# Edits to an antibody Fv against a TusA family sulfurtransferase

The target was a sulfurtransferase TusA family protein from the TACK group.

Target sequence: MDIEKLDVRGKMCPLPVAFTKRKLDAMASGQLLEVTGEGELEFDNVQRWVKNQGHEVVEASRSGGEFKVLVKKR

Starting Fv, with heavy (HC) and light (LC) chains each numbered sequentially: VH: QVQLQQSGPELVRPGVSVKISCKGSGYDNNLYSMHWVKQSHAKSLEWIGVFRLYFNKINYNQKFKGRATMTVDKSSSTAYMELARLTSEDSAIYYCAREDLLTDGPPGMQYWGQGTSVTVSS VL: DIVLTQSPASLAVSLGQRATISCRASESLIYLGENEFNWFQQKPGQPPKLLISAASRLASGVPARFIGSGSGTDFSLNIHPVEEDDTAMYFCQQYLNFRYTFGGGTKLEIK

A model of the two together, with the target as the first chain:
Amino acid sequence: MDIEKLDVRGKMCPLPVAFTKRKLDAMASGQLLEVTGEGELEFDNVQRWVKNQGHEVVEASRSGGEFKVLVKKR
Amino acid sequence: QVQLQQSGPELVRPGVSVKISCKGSGYDNNLYSMHWVKQSHAKSLEWIGVFRLYFNKINYNQKFKGRATMTVDKSSSTAYMELARLTSEDSAIYYCAREDLLTDGPPGMQYWGQGTSVTVSS
Amino acid sequence: DIVLTQSPASLAVSLGQRATISCRASESLIYLGENEFNWFQQKPGQPPKLLISAASRLASGVPARFIGSGSGTDFSLNIHPVEEDDTAMYFCQQYLNFRYTFGGGTKLEIK
């Protein structure tokens, strides 16, 4: 199973969401994207935006100030 | 179809450890989480912890942290839960429960093992 | 830890009637617009079985007569019409922040 990757560590609001949108726009329905980023606010922001667009948050985790979110493109 | 088969009953003395296995069939990826749940003879359910395989993260119920150790051997498709320093209060049925991340159905603990009875007696 | 309080502790319902089981959480279970709340059924001698996730979504193979509702802190499971096979323990569960707790359980008997 091929999982696309996106690293937005070091990016401040609104760039983590903007880069996530750009990456997902280039993907086909049902494909998986793993987003790596930083900060609690951006963790919530990425997940909220993804859900609001109709994508699925398959899994999410925080550790050591960093986060990972696994997204299934609608 | 995922099926979970747990190891057999354990009769142990206080102060020792027990290690319960949960062998799965019908899965071939790491897109799932394995939970462990205790059910006392009074019917109550207690969550012990979860091993989230995709991100390789473990969360323990604070009540069991330091006594419970969860591991997964991917080559044998077997999850383990070891509980140390047993007392009579640990006598219970222990379940493994699997949560698939990519399913057409709703999320949650969709697959359960048959349970392992642990009896702690002097 | 988030406490889930189920009521009643037990109930007996006539065949074909409605059973209602309540579960109250000590704090809101909404995260990013979704309720992190499940219902389980446990028949005698069996492991628990997932009935409903996200407060209202039916698990695979669960009949539509099981209806989950509620949001935030107050949730209910309705079974209508009840059947003999519904004799079981019913547990609510929350999973906010990957910290799982169960309610104390409700025993349903069919008269």
């Amino acid at each position: 199973m091929d999982i696309e990757k996106l690293d937005v560590r070091g990016k401040m609001c609104p760039l983590p969401v903007a880069f996530t949108k750009r990456k997902l726009d280039a993907m086909a329905s049902g494909q998986l994207l793993e987003v790596t980023g930083e900060g609690e606010l951006e963790f919530d922001n990425v997940q909220r935006w993804v859900k609001n667009q109709g994508h699925e948050v398959v899994e999410a985790s925080r550790s050591g100030g960093e986060f990972k979110v696994l997204v299934k493109k609608r | 179809q995922v099926q979970l088969q747990q190891s057999g009953p354990e009769l142990v003395r206080p102060g020792v450890s027990v290690k319960i296995s949960c062998k799965g069939s019908g899965y071939d990826n790491n897109l799932y989480s394995m939970h462990w749940v205790k059910q006392s003879h009074a019917k109550s359910l207690e969550w012990i912890g979860v091993f989230r395989l995709y991100f390789n993260k473990i969360n323990y119920n604070q009540k069991f942290k330091g006594r419970a150790t969860m591991t997964v051997d991917k080559s044998s498709s077997t999850a383990y839960m070891e509980l140390a320093r047993l007392t009579s209060e640990d006598s219970a049925i222990y379940y493994c429960a699997r949560e698939d991340l990519l399913t057409d159905g709703p999320p949650g603990m969709q697959y359960w093992g048959q349970g392992t009875s642990v009896t702690v007696s002097s | 830890d988030i406490v889930l309080t189920q009521s009643p502790a037990s109930l007996a319902v006539s065949l074909g009637q409605r059973a209602t089981i309540s579960c109250r959480a000590s704090e809101s279970l909404i995260y990013l617009g979704e309720n992190e709340f499940n219902w389980f059924q446990q028949k005698p001698g069996q492991p628990p079985k997932l009935l409903i996730s996200a407060a209202s979504r039916l698990a695979s193979g669960v009949p539509a007569r099981f209806i989950g509702s509620g949001s935030g802190t107050d949730f209910s499971l309705n079974i209508h019409p009840v059947e003999e096979d519904d004799t079981a323990m019913y547990f609510c569960q929350q999973y906010l922040n990957f910290r799982y707790t169960f309610g104390g359980g409700t025993k349903l008997e069919i008269k």

All structures and binding effects described here came from computational prediction, not from laboratory measurement.

Design 1. HC Leu31His replaced a CDR-H1 leucine that packed against Met1, at the target's N-terminus. The edit was predicted to destabilize the complex severely, and the starting design remained the parent. No reliable binding mode emerged, so the cause was uncertain, but a polar imidazole may be a poor partner for the nonpolar methionine.

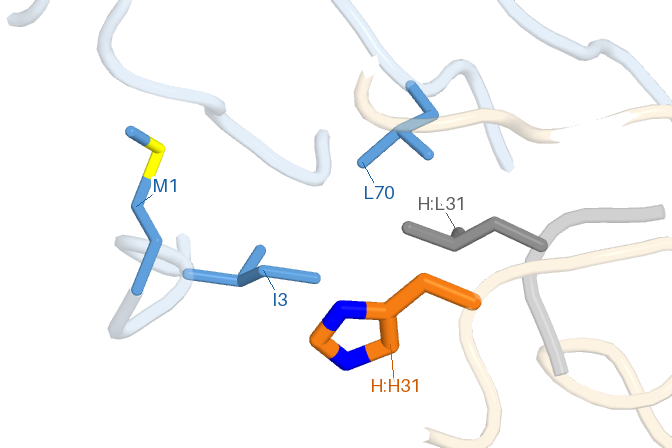
HC Leu31His near target Met1, Ile3 and Leu70, with the old side chain gray, the new one orange and target residues blue. Here and below, any dashes link polar atoms that lie close in one sampled model; the text follows the consensus of the predictions, so the two can differ.

Design 2. HC Leu31Val changed the same Met1 contact and was paired with LC Phe98Tyr in CDR-L3, where phenylalanine had only grazed target Glu59 and Ala60. Predicted affinity was higher, and this design became the parent. HC Val31 still packed on Met1, while LC Tyr98 formed a hydrogen bond to the Ala60 backbone. The added hydroxyl plausibly anchored the loop to this target strand, although neither edit was tested alone.

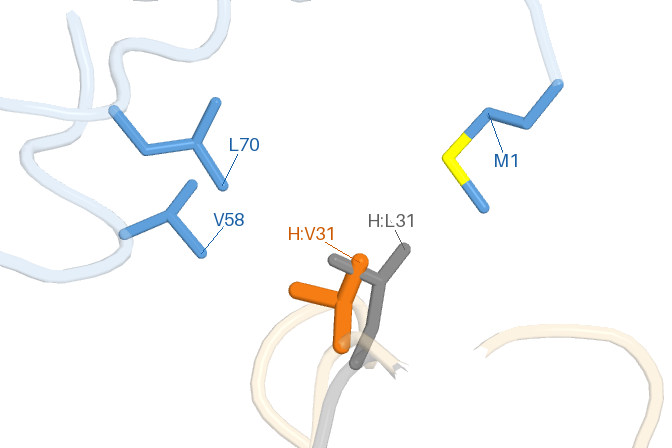
HC Leu31Val with target Met1, Val58 and Leu70.

Design 3. HC Tyr54Phe was combined with HC Leu101Gly. The CDR-H2 tyrosine had packed on target Ile3, Glu34 and Leu70 and hydrogen-bonded to Glu34, and the CDR-H3 leucine had rested on target Glu59. The pair was computed to be highly unfavorable and was discarded. The antibody could not be placed with confidence. Losing the hydroxyl, losing the leucine's packing or loosening the loop with glycine could each have contributed.

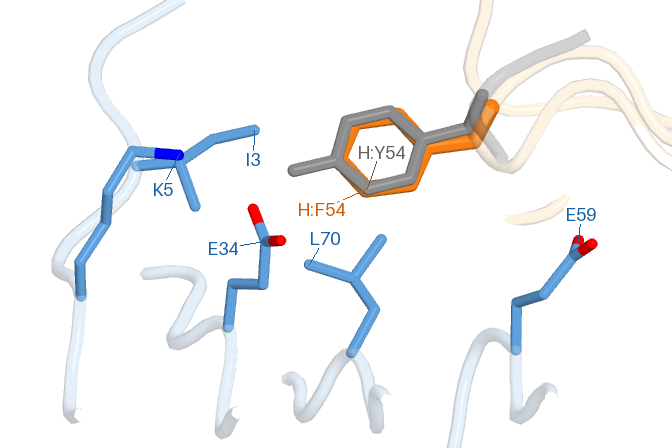
HC Tyr54Phe with target Ile3, Lys5, Glu34, Glu59 and Leu70.

Design 4. LC Tyr98Glu replaced the tyrosine that hydrogen-bonded to the backbone of target Ala60. The predicted effect was strongly negative, so the tyrosine was retained. There was no dependable structure to inspect, but a carboxylate here would probably be repelled by target Glu59 and could not donate a hydrogen bond as the hydroxyl could.

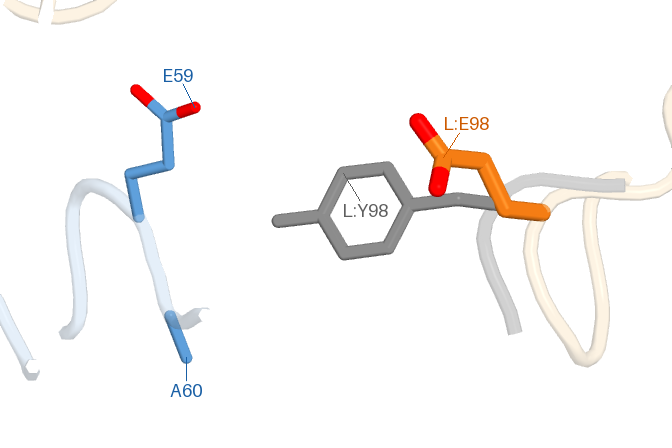
LC Tyr98Glu beside target Glu59 and Ala60.

Design 5. HC Pro107Lys altered a CDR-H3 proline that had no consistent contact with the target. This edit was predicted to stabilize the complex and was carried forward. The lysine formed a salt bridge with target Glu56, and LC Leu32 gained a backbone hydrogen bond to target Lys51. A long, positively charged side chain apparently let an unused position reach an acidic one.

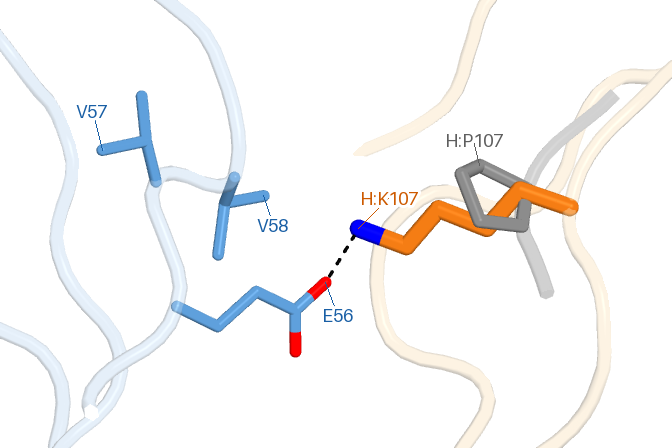
HC Pro107Lys with target Glu56, Val57 and Val58.

Design 6. HC Tyr54Asn and HC Leu102Val shortened two side chains. The tyrosine had contacted target Ile3, Glu34 and Leu70, and the CDR-H3 leucine had covered target Met1, Leu32 and Val58. The result was a poorer predicted binder than the parent and was dropped. HC Asn54 made only marginal contacts, without the Glu34 hydrogen bond, and HC Val102 no longer reached Val58. Both residues were probably too small to cover this largely hydrophobic patch.

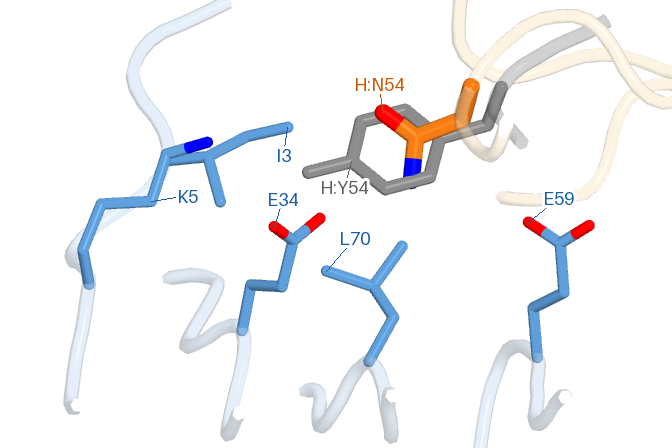
HC Tyr54Asn with target Ile3, Lys5, Glu34, Glu59 and Leu70.

Design 7. HC Phe55Leu was paired with LC Leu32Phe. The CDR-H2 phenylalanine had lain across target Glu59, Ala60, Ser61 and Lys68. The CDR-L1 leucine had packed on Gln47 and Lys51 of a target helix, with a backbone hydrogen bond to Lys51. Predicted affinity was lower, and the parent stood. HC Leu55 kept only Glu59 and Lys68. LC Phe32 added packing on target Arg48 but lacked the backbone bond, and the salt bridge from LC Glu34 to Lys51 disappeared. Losses at either site could have accounted for the decline.

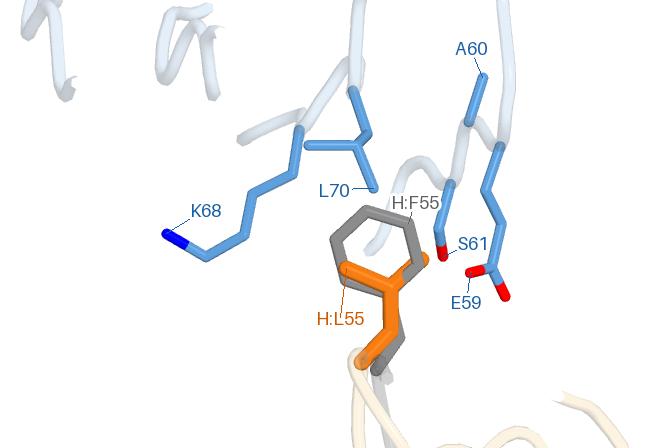
HC Phe55Leu with target Glu59, Ala60, Ser61, Lys68 and Leu70.

Design 8. HC Phe55Leu was then made alone, removing the ring that spanned target Glu59 through Ser61 and Lys68. It was computed to be unfavorable and was not kept. Contact with Ala60 and Ser61 was again lost. This edit therefore carried a cost of its own, probably because a branched side chain covers less of the strand surface than a flat ring.

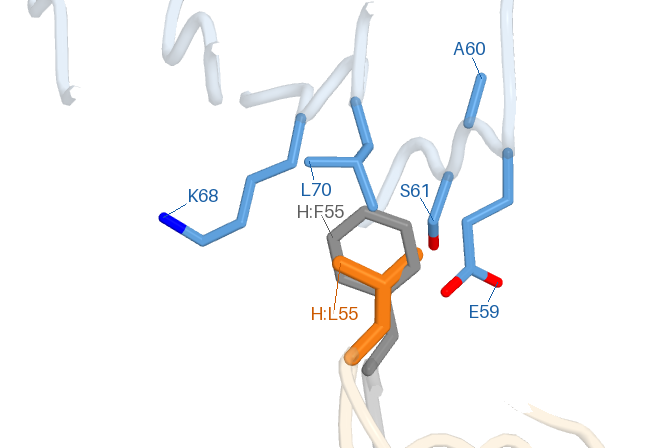
The single edit HC Phe55Leu, shown with target Glu59, Ala60, Ser61, Lys68 and Leu70.

Design 9. HC Arg52His replaced a CDR-H2 arginine that packed on target Glu59, formed a salt bridge with it and hydrogen-bonded to the Ala60 backbone. Predicted affinity was far lower, and the arginine stayed. Histidine merely brushed Glu59. Being shorter and mostly uncharged, it evidently could not engage the carboxylate and the backbone together.

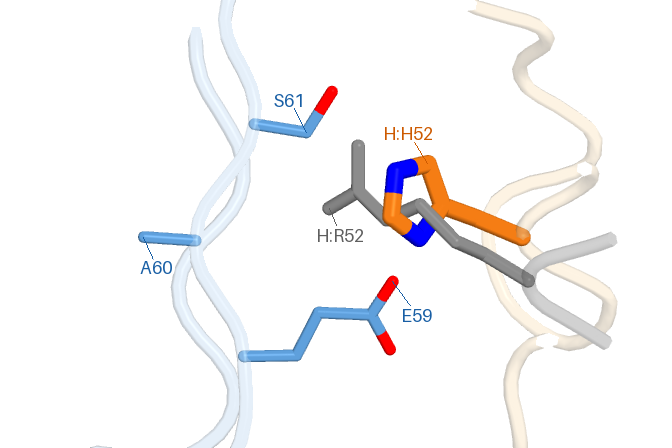
HC Arg52His with target Glu59, Ala60 and Ser61.

Design 10. LC Gly33Asp and LC Glu34Asp changed adjacent CDR-L1 positions. The glycine had no steady target contact, while the glutamate packed on target Lys51 and formed a salt bridge with it. The predicted effect was positive, and both edits entered the parent. LC Asp34 kept the salt bridge, LC Asp33 made no lasting contact, and HC Lys107 gained a hydrogen bond to the backbone of target Val57. These contacts did not clearly explain the gain, though extra negative charge may suit the basic helix.

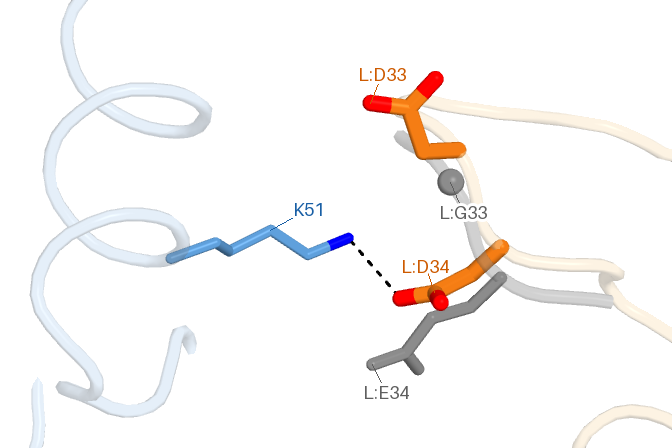
LC Glu34Asp and LC Gly33Asp near target Lys51.

Design 11. HC Thr103Asn, at a CDR-H3 position that lightly touched target Glu56, accompanied LC Leu32Ala, where leucine packed on target Gln47 and made a backbone hydrogen bond to Lys51. Together they were predicted to destabilize the complex, and neither was adopted. HC Asn103 had no stable contact. LC Ala32 packed only on Lys51, without the hydrogen bond. Neighboring LC residues gained some packing, but perhaps too little to replace the leucine.

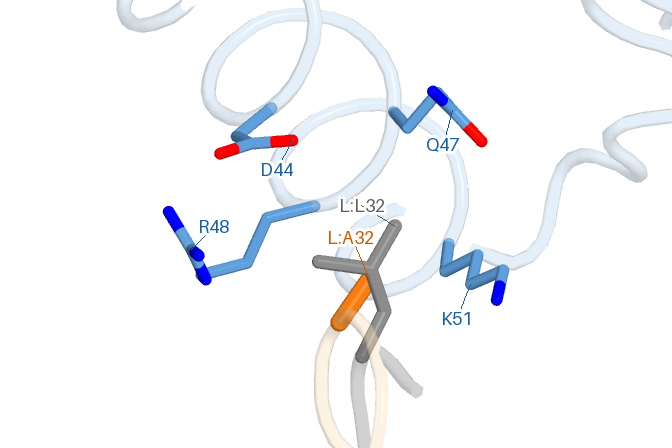
LC Leu32Ala with target Asp44, Gln47, Arg48 and Lys51.

Design 12. HC Asn29Ser and HC Ser33Leu were both in CDR-H1, where the asparagine had packed on target Met1 and the serine had grazed target Glu59. This design was a better predicted binder and became the parent. Each new residue touched the same partner only faintly. Elsewhere, HC Val31 gained packing on target Leu70 and LC Tyr98 on Glu59, while HC Lys107 lost its hydrogen bonds to the target backbone. The benefit may have been indirect, through a shift in how the loops sat.

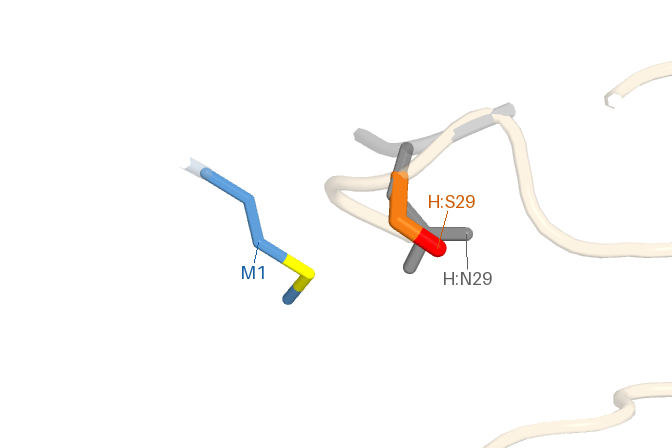
HC Asn29Ser next to target Met1.

Design 13. HC Phe55Ser and HC Lys57Leu replaced, in CDR-H2, the ring lying on target Glu59 through Ser61 and Lys68, and a lysine hydrogen-bonded to Ser61. The combination was computed to be very unfavorable and was set aside. HC Ser55 held no steady contact, and HC Leu57 scarcely reached Ser61. Serine was probably too small to cover the strands, and the leucine side chain cannot form hydrogen bonds, but their separate costs were not resolved.

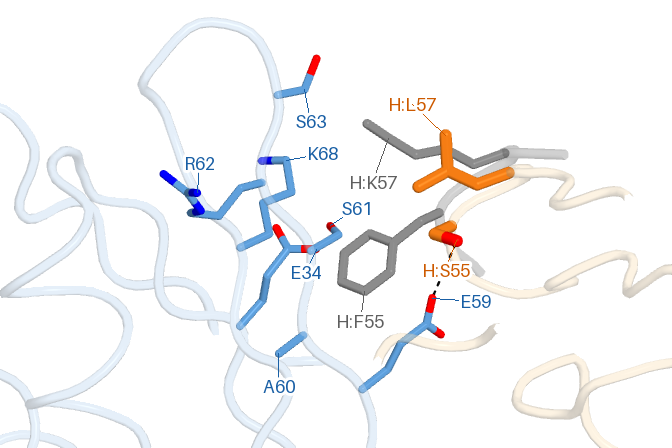
HC Phe55Ser and HC Lys57Leu with target Glu34, Glu59 through Ser63, and Lys68.

Design 14. HC Leu101Glu changed the leucine packed on target Glu59, and LC Asp34Asn changed the aspartate that formed a salt bridge with target Lys51. The predicted effect was negative, leaving the parent in place. HC Glu101 still packed on Glu59 but brought a like charge close to it, and LC Asn34 made only a hydrogen bond to Lys51. Both changes likely worsened the charge match.

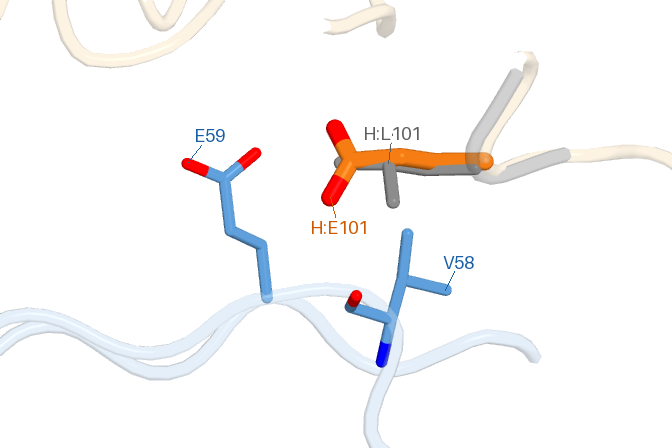
HC Leu101Glu with target Val58 and Glu59.

Design 15. HC Arg52Asn was combined with HC Phe55Tyr. The arginine had engaged target Glu59 and the Ala60 backbone, and the phenylalanine had packed on both, as well as Ser61 and Lys68. This was a much poorer predicted binder and was not retained. HC Asn52 offered only a hydrogen bond to Glu59, and HC Tyr55 lost Ala60. Given Design 9, removing the arginine might have been sufficient, so the tyrosine's own effect remained unknown.

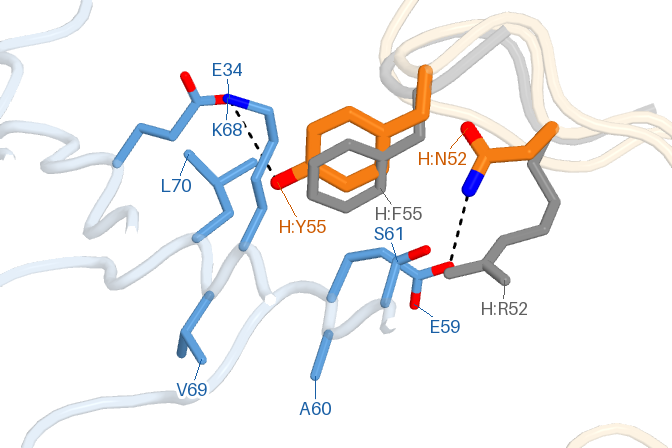
HC Phe55Tyr and HC Arg52Asn with target Glu34, Glu59 through Ser61, and Lys68 through Leu70.

Design 16. HC Arg52Pro removed the same partner of target Glu59 and Ala60, while LC Leu32Phe replaced a leucine then packed on target Gln47, Arg48 and Lys51. The pair was predicted to destabilize the complex greatly and was dropped. No trustworthy arrangement was obtained. Proline supplies neither charge nor a hydrogen-bond donor and may have distorted CDR-H2. The contribution of LC Phe32 could not be separated.

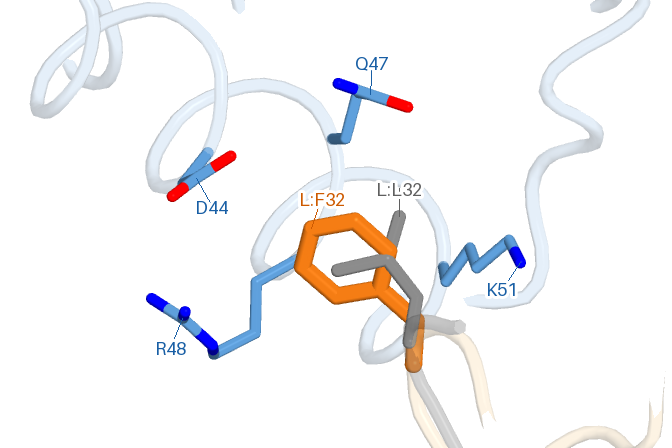
LC Leu32Phe with target Asp44, Gln47, Arg48 and Lys51.

Design 17. HC Phe55Arg put a charged side chain in place of the ring on target Glu59, Ala60, Ser61 and Lys68. Predicted affinity fell sharply, and the parent was unchanged. The arginine formed salt bridges with target Glu34 and Glu59 but lost Ala60 and Ser61. LC Tyr98 also lost its hydrogen bond to Ala60, and HC Val31 its packing on target Leu70. The new ion pairs apparently could not compensate for aromatic packing and the contacts around it.

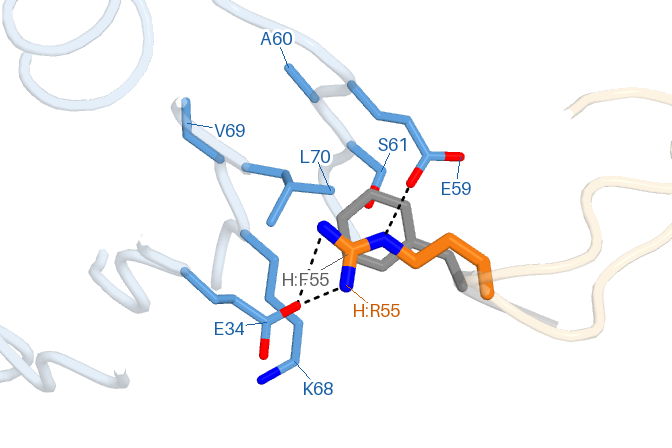
HC Phe55Arg with target Glu34, Glu59 through Ser61, and Lys68 through Leu70.

Design 18. HC Leu33Arg, where leucine just touched target Glu59, was paired with HC Arg52Asn, which removed the existing bonds to Glu59 and the Ala60 backbone. The predicted effect was strongly negative, and the edits were not adopted. HC Arg33 took over the salt bridge and HC Asn52 hydrogen-bonded to Glu59, but neither bonded to Ala60. This suggested that the arginine's placement and backbone contact mattered in addition to its charge.

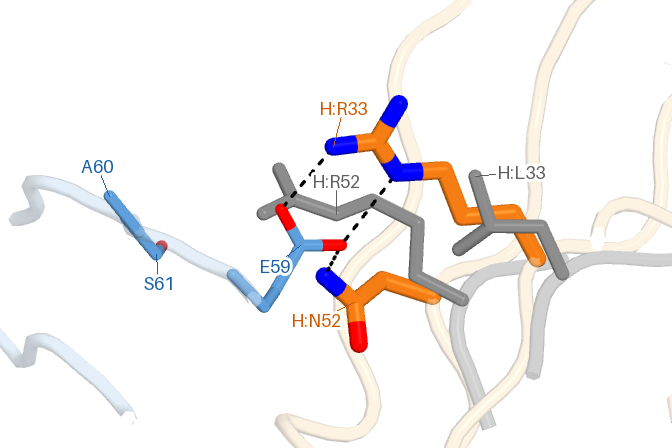
HC Arg52Asn and HC Leu33Arg with target Glu59, Ala60 and Ser61.

Design 12 was the best overall, with a confidently modelled interface and much higher predicted affinity than the starting Fv. It carried HC Asn29Ser, Leu31Val, Ser33Leu and Pro107Lys, and LC Gly33Asp, Glu34Asp and Phe98Tyr.

Final sequence: VH: QVQLQQSGPELVRPGVSVKISCKGSGYDSNVYLMHWVKQSHAKSLEWIGVFRLYFNKINYNQKFKGRATMTVDKSSSTAYMELARLTSEDSAIYYCAREDLLTDGPKGMQYWGQGTSVTVSS VL: DIVLTQSPASLAVSLGQRATISCRASESLIYLDDNEFNWFQQKPGQPPKLLISAASRLASGVPARFIGSGSGTDFSLNIHPVEEDDTAMYFCQQYLNYRYTFGGGTKLEIK

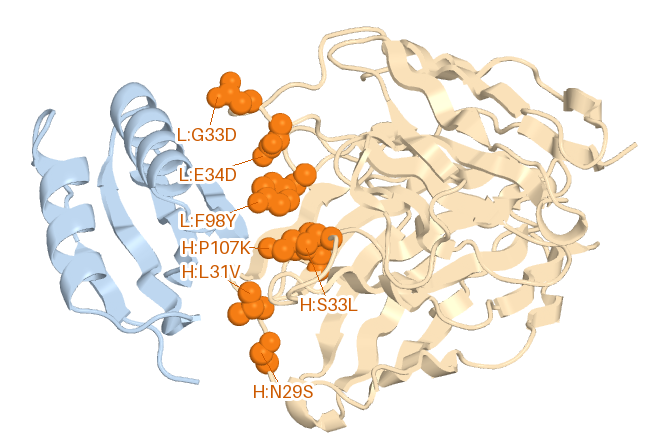
The final complex, with the target pale blue, the binder pale orange and side chains that differ from the start as orange spheres.

The predictions favored an interface centered on target Glu59 through Ser61. This strand was best served by arginine at HC 52 for charge and backbone bonding, phenylalanine at HC 55 for broad packing, and tyrosine at LC 98 for another backbone bond. Beside it, HC Val31, Tyr54 and Leu102 covered the hydrophobic patch of target Met1, Ile3, Leu32, Val58 and Leu70, with the tyrosine also bonding to target Glu34. HC Leu101 provided uncharged packing on Glu59.

Around this core, the predictions favored complementary charges: HC Lys107 faced target Glu56, HC Asp104 (never varied) faced Lys72, and LC Asp34 faced Lys51, with LC Leu32 packed against the same helix. They disfavored acidic residues near target Glu59, histidine at HC 31, smaller side chains at the main packing sites, and giving up HC Arg52 or Phe55 even in exchange for new salt bridges. Preferences drawn only from paired edits were less certain than those from single edits.